# A nanobody against an Odoribacteraceae DNA-binding protein

The starting design was a nanobody that sat against a largely helical surface of its target, a DNA-binding protein from Odoribacteraceae, using both its framework and its CDR loops. All structures and binding effects described here, however believable, were computed and not measured.

Target sequence: MNLILRNTDRIEMSMAEFIDFTKSVVKEAVAETYGEYMSRNEAIRHLGSRKKLEQAIKMKLINPDKGNGNQKWRVKTREVIEAYRIIDKL

Starting design: QVQLVESGGGLVQAGGSLRLSCAASRRLSNLKFIAWFRQAPGKEREFVAKIESRDGSTTYGDSVKGRFTISRDNAEYLVYLQMDSLKPEDTAVYYCAAVGESGFFFPSELEIYWGQGTQVTVSS

Predicted structure:
Amino acid sequence: MNLILRNTDRIEMSMAEFIDFTKSVVKEAVAETYGEYMSRNEAIRHLGSRKKLEQAIKMKLINPDKGNGNQKWRVKTREVIEAYRIIDKL
Amino acid sequence: QVQLVESGGGLVQAGGSLRLSCAASRRLSNLKFIAWFRQAPGKEREFVAKIESRDGSTTYGDSVKGRFTISRDNAEYLVYLQMDSLKPEDTAVYYCAAVGESGFFFPSELEIYWGQGTQVTVSS
């Protein structure tokens, strides 16, 4: 996302645009900090337990890429972080 | 705040059917998703079914897939759980839960709201 500021001290956008911008910023910071994907063990650690990971998968809050051939089980970091917000309250 | 009230529980013979209802105090489209959970005595709470507010997509727990159907009404204040081919192991207190945003900015706080539960008993 490119944000262009020309001779102004403010930015104007709709609420929908602001929400999308904010989501993009968070997505990029998460990817930079943790990588785009994490392993099963990393996901368990982030969620707090194997039971919480399995529940998140059953609820389709997390959709693992189980691999095909030589690829290992992996999951999008963003999905794990978002799922934690919900699972932590269950 | 979202208030949820379950209804439709009761006693039913194995192989029978029941329909549970969950009435929400707020339009379902304002929520992230609505789900059903159940808890049998001495067991942990189990995920049963979920319906996404955005696109209406549904997800089911393995033990109920093919037998239970989650849906919502056109006015978007009610969520239903149609339970068919009931088995004694489906006996539990069934809870409706809703997940929604509590703040107005992203990242907003997520909140989960629970109903009081409705008893379903399936006899042999």

Residues are numbered sequentially along each chain, not by an antibody scheme. The target's Met59 was surrounded by the binder's Phe33, Phe37, Phe47 and Thr59, and its backbone accepted a hydrogen bond from binder Lys50. The binder's Phe37, Ile112 and Trp114 gathered around target Leu90, while framework Glu44 formed a salt bridge with target Lys51. In CDR3, Leu110 lay against the target's Arg85 and Ile86, and Phe105 and Phe106 reached the target stretch from Phe18 to Val26.

## CDR3 against the target's helices

Binding with F106Y was predicted to hold. In the binder, Phe106 had rested on target Thr22, Lys23 and Val26, and tyrosine, which adds a hydroxyl to the ring, kept Lys23 and Val26. Elsewhere, binder Glu101 gained a salt bridge with target Arg85, while binder Phe33 left target Leu61. Such shifts may have offset one another, and the starting sequence remained the working design.

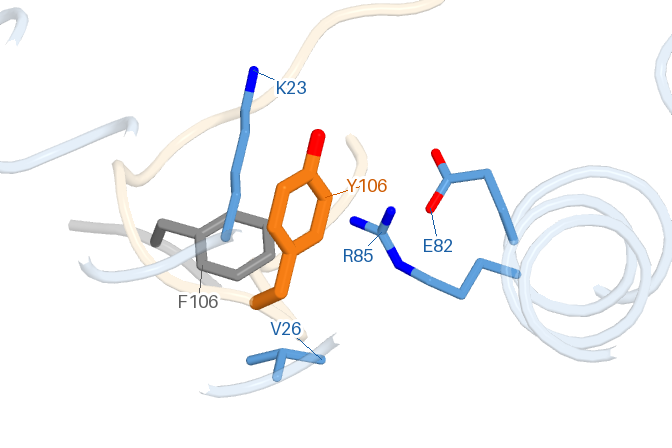
F106Y, with the old binder laid onto the new pose, showing the old side chain in gray, the new one in orange and target Lys23, Val26, Glu82 and Arg85 in blue. Throughout, dashed lines are the polar contacts of just the one model drawn; the text follows the consensus of the predictions, so the two can differ.

Once V99I was made, the modelled interaction with the target was undermined. Val99, near the start of CDR3, had only grazed target Ile86. The mutant could not be placed reliably on the target, so no contacts explained the cost of the extra carbon. Valine stayed.

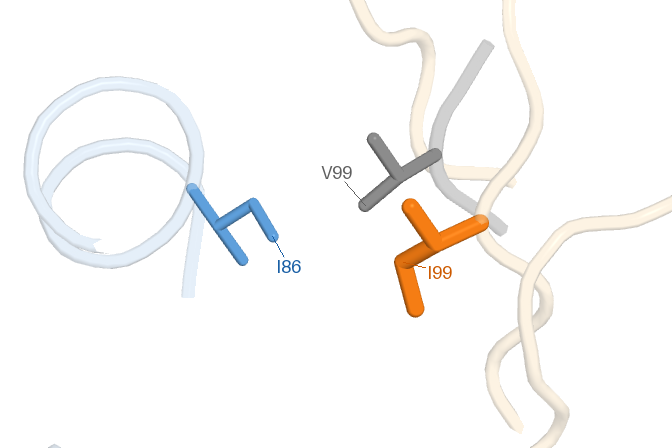
V99I beside target Ile86.

Versus the working design, the L110F mutant was predicted to be the stronger binder. Like leucine, the binder's new Phe110 lay against target Arg85 and Ile86 and hydrogen-bonded through its backbone to target Lys89. Along the loop, Phe104, Phe105 and Phe106 picked up target Ile19, Thr22 and Val30, respectively. The broad ring may have covered the helix better and helped CDR3 settle. L110F was carried forward.

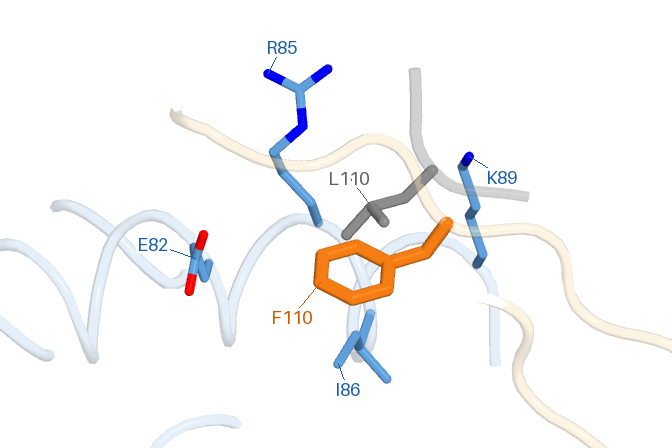
L110F with target Glu82, Arg85, Ile86 and Lys89.

Predicted binding worsened with P107D. The binder's Pro107 had nestled against target Ile81 and Arg85. Aspartate formed a salt bridge with Arg85 instead, while neighbouring Phe106 gave up target Val30 and Arg78 and gained Thr22. The charge pair apparently could not make up for proline's fit or its restraint on the backbone, so the mutation was dropped.

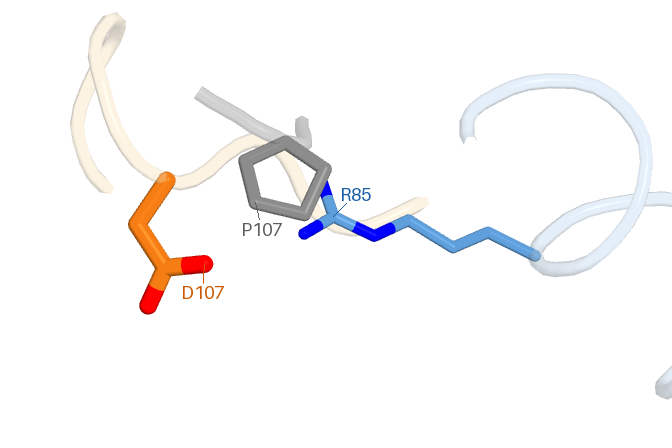
P107D near target Arg85, with the old binder laid onto the new pose.

When F106Y was made again, now alongside Phe110, the computed interaction was preserved. In this background, binder Phe106 touched target Val26, Val30, Arg78, Ile81 and Glu82. Tyrosine kept them all and added Lys23 and Lys27, yet the wider reach brought no advantage, suggesting that the shared ring did the useful work. Phenylalanine was retained.

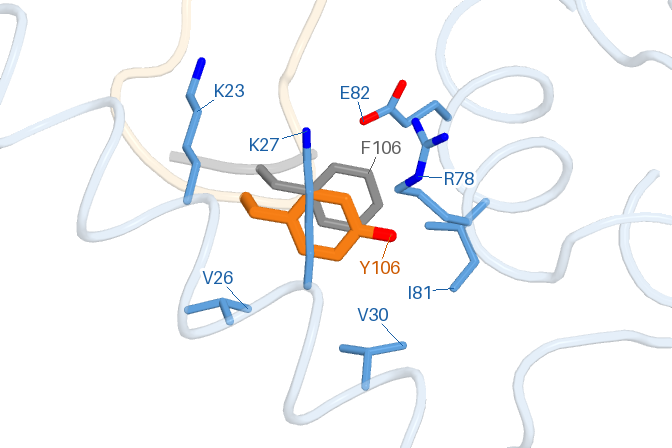
F106Y among target Lys23, Val26, Lys27, Val30, Arg78, Ile81 and Glu82.

Compared with the working design, the P107R mutant was expected to bind about equally well. Arginine still leaned on target Arg85, but it lost target Ile81 and brought like charges together. Binder Phe106 also came away from target Val30, Arg78 and Ile81. The contacts did not explain why these changes were tolerated, and the mutant was not adopted.

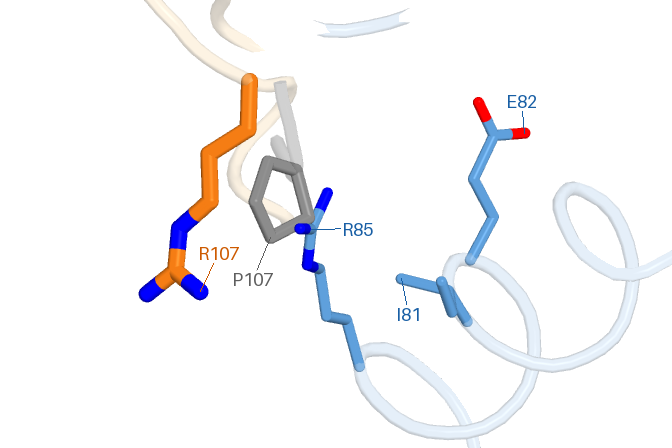
P107R with target Ile81, Glu82 and Arg85.

Modelled binding held with F105Y. The binder's Phe105 had touched target Thr22, whereas tyrosine found no lasting partner. That contact therefore seemed to contribute little, and the working design stayed as it was.

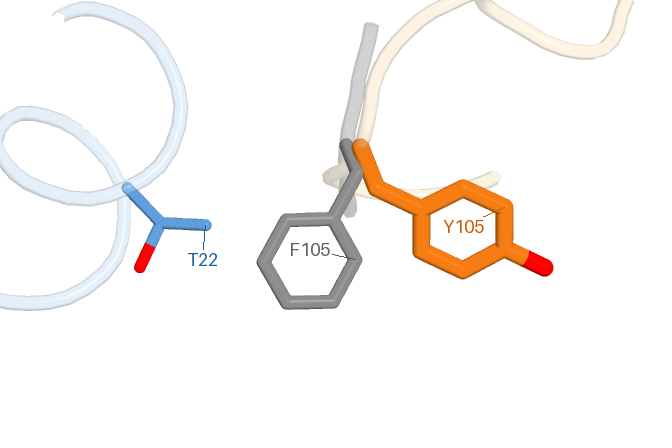
F105Y near target Thr22.

With F110H in place, the predicted interaction was weakened. Histidine stayed against target Arg85, hydrogen-bonded to its backbone and touched target Lys89, but it lacked phenylalanine's contact with Ile86 and the backbone bond to Lys89. Binder Phe106 also lost target Val26, Val30 and Arg78. Since both leucine and phenylalanine had reached Ile86, this position probably needed a hydrophobic surface, which a polar ring supplied poorly. Phe110 was kept.

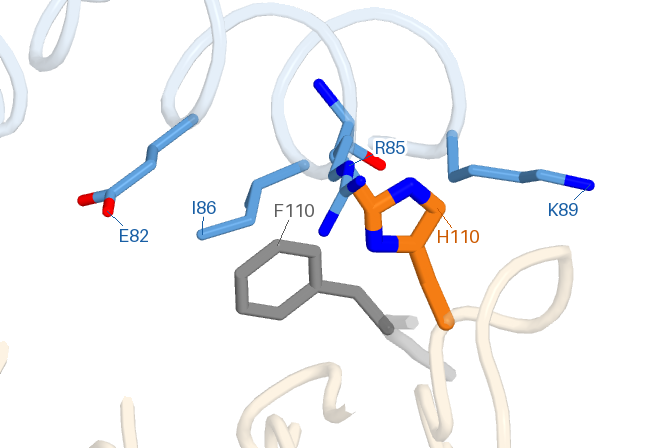
F110H with target Glu82, Arg85, Ile86 and Lys89.

## CDR2 and the target's Met59

Against the working design, the K50Q mutant was predicted to be the weaker binder. Glutamine preserved the hydrogen bond from binder Lys50 to the backbone of target Met59 and even packed against that residue. However, the binder's Thr59 slipped off Met59, and its Ser108 lost a backbone hydrogen bond to target Arg85. Lysine's length or charge may have helped seat the nanobody in a way that the hydrogen bond alone could not. Lys50 stayed.

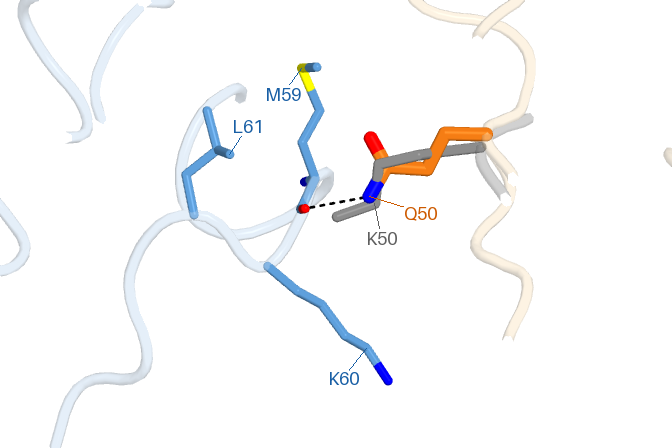
K50Q beside target Met59, Lys60 and Leu61.

## The middle and base of CDR3

Binding with F105T was computed to be about unchanged. The small, polar threonine lost the contact between binder Phe105 and target Thr22, and the backbone bond from binder Ser108 to target Arg85 disappeared too. Together with the tyrosine mutant, this suggested that position 105 did not need a ring. The mutation was not carried forward.

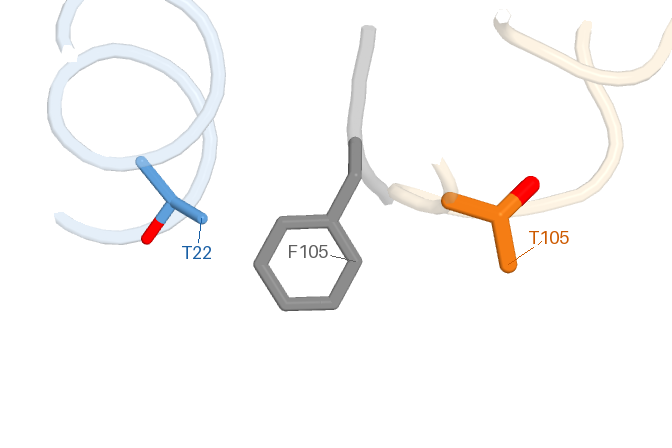
F105T near target Thr22.

Once I112V was made, the predicted interaction was strengthened. At the base of CDR3, valine touched target Lys89 and Leu90, just as isoleucine had. The gains lay elsewhere: binder Phe47 met target Lys58, binder Phe110 reached target Glu82, and the backbone of binder Pro107 hydrogen-bonded to target Arg85. Trimming a carbon may have let the surrounding surfaces fit more closely. I112V joined L110F in the working design.

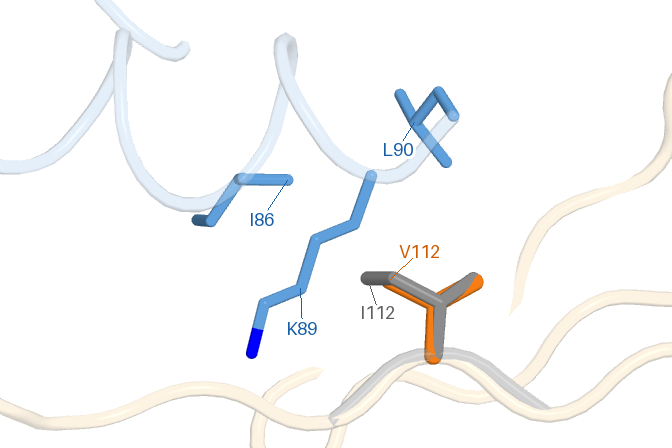
I112V with target Ile86, Lys89 and Leu90, the old binder laid onto the new pose.

Relative to this new working design, the F106M mutant was expected to bind more weakly. The binder's Phe106 now rested on target Arg78, Ile81 and Glu82, whereas methionine made no persistent contact. Adjacent Pro107 lost target Ile81, and a new salt bridge between binder Glu101 and target Lys23 did not compensate. A flexible hydrophobic chain seemed a poor substitute for a flat, rigid ring, and it was set aside.

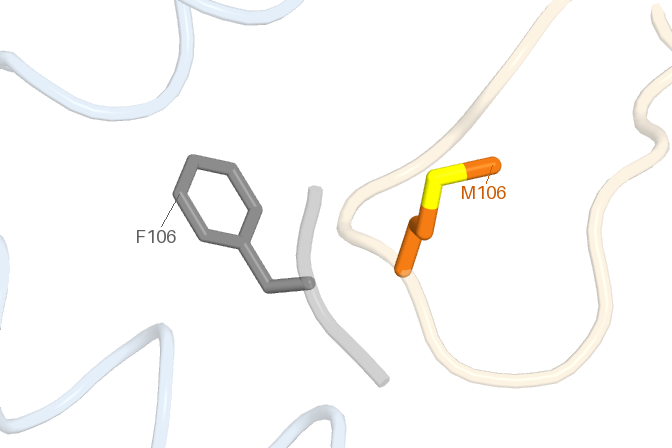
F106M, with the old binder laid onto the new pose and no target residue near enough to draw.

Predicted binding held steady with F104Y. The binder's Phe104 had no consistent partner in the working design, while tyrosine reached target Ile19. As at position 105, touching this part of the target appeared to matter little, and Phe104 remained.

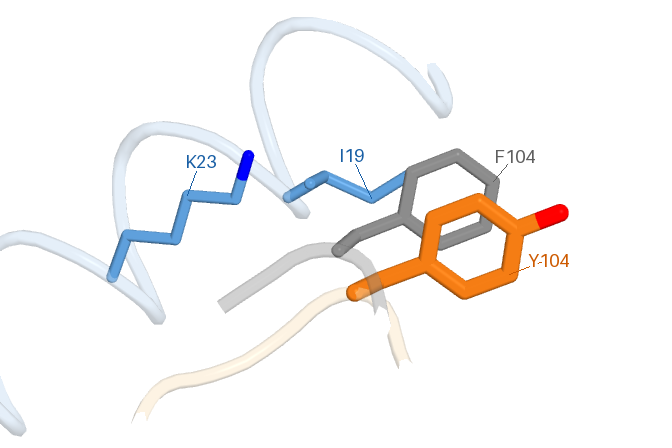
F104Y with target Ile19 and Lys23, the old binder laid onto the new pose.

## CDR3 opposite the target's Ile81 and Arg85

After P107N was introduced, the modelled interaction was undermined. Binder Pro107 had packed against target Ile81 and Arg85 and bonded to Arg85 through its backbone. Asparagine offered only a hydrogen bond to Arg85, and binder Phe106 left target Arg78 and Ile81 while gaining Thr22. As with aspartate, a polar link to the arginine seemed insufficient to replace proline, which was kept.

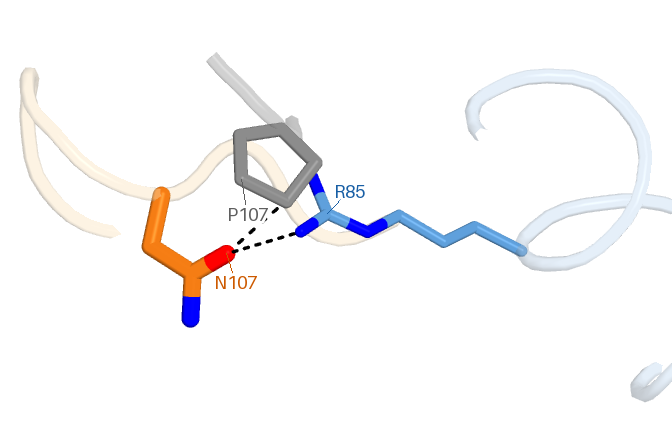
P107N beside target Arg85, with the old binder laid onto the new pose.

Versus the working design, the F106Q mutant was computed to be the weaker binder. Glutamine retained none of the ring's hold on target Arg78, Ile81 and Glu82, and binder Pro107 lost both target Ile81 and its backbone bond to Arg85. With tyrosine tolerated and methionine not, the likeliest reading was that this position needed an aromatic side chain. Phe106 stayed.

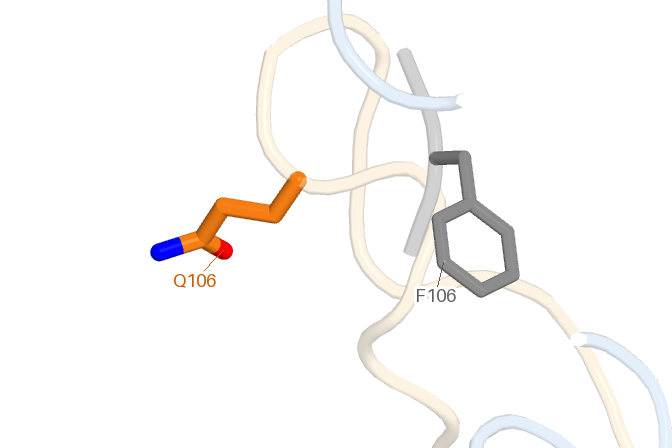
F106Q, with the old binder laid onto the new pose and no target residue close enough to show.

Binding with P107F was predicted to worsen. The new ring touched target Val26 and Arg85 but lacked proline's contact with Ile81 and its backbone bond. Binder Phe106 moved off target Arg78, Ile81 and Glu82 and onto Thr22. The ring may have rearranged the loop, although size alone was an unlikely cause, since arginine had been tolerated in an earlier background. Proline was retained.

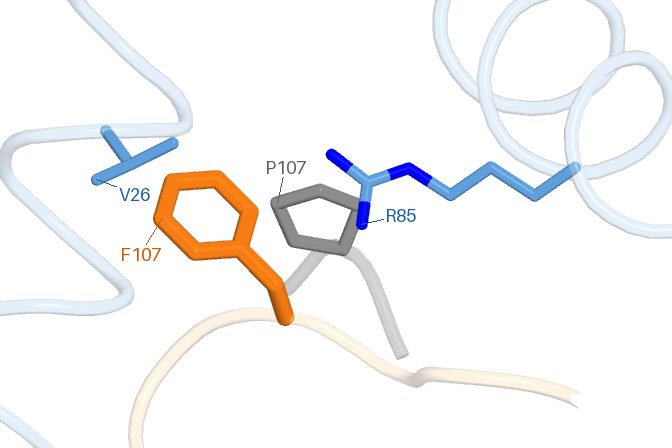
P107F with target Val26 and Arg85, the old binder laid onto the new pose.

## The whole interface

The best design carried L110F/I112V. It was predicted to bind far better than the starting design, with moderate confidence in its modelled interface.

Final design: QVQLVESGGGLVQAGGSLRLSCAASRRLSNLKFIAWFRQAPGKEREFVAKIESRDGSTTYGDSVKGRFTISRDNAEYLVYLQMDSLKPEDTAVYYCAAVGESGFFFPSEFEVYWGQGTQVTVSS

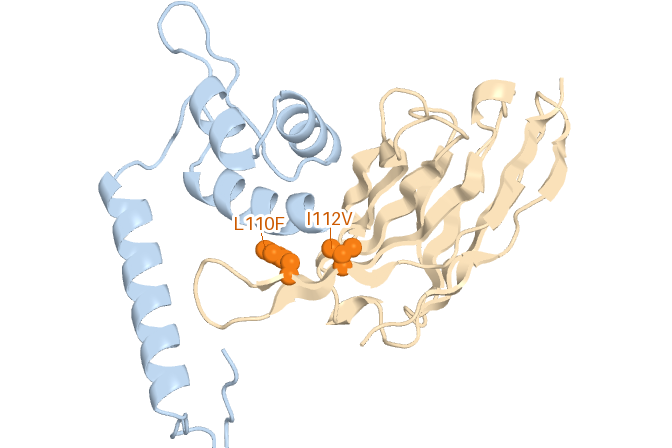
The final complex, with the target in pale blue, the binder in pale orange and the side chains changed by L110F/I112V as orange spheres.

The predictions favored a binder that covered the target's Met59 and Leu90 and laid CDR3 along the helix from Arg78 to Lys89. The binder's aromatic Phe33, Phe37, Phe47 and Trp114 provided much of that cover, although no mutant tested them. Near target Met59, lysine was preferred to glutamine at binder position 50.

Within CDR3, the predictions favored an aromatic ring at 106, proline at 107, a large hydrophobic ring at 110, and valine over isoleucine at both 99 and 112. Positions 104 and 105 tolerated the changes tried without benefiting. The changes to avoid were a flexible, nonaromatic side chain at 106, histidine at 110, and aspartate, asparagine or phenylalanine at 107. On this target, a new salt bridge or hydrogen bond was generally not predicted to repay the loss of close packing around its Ile81 and Ile86.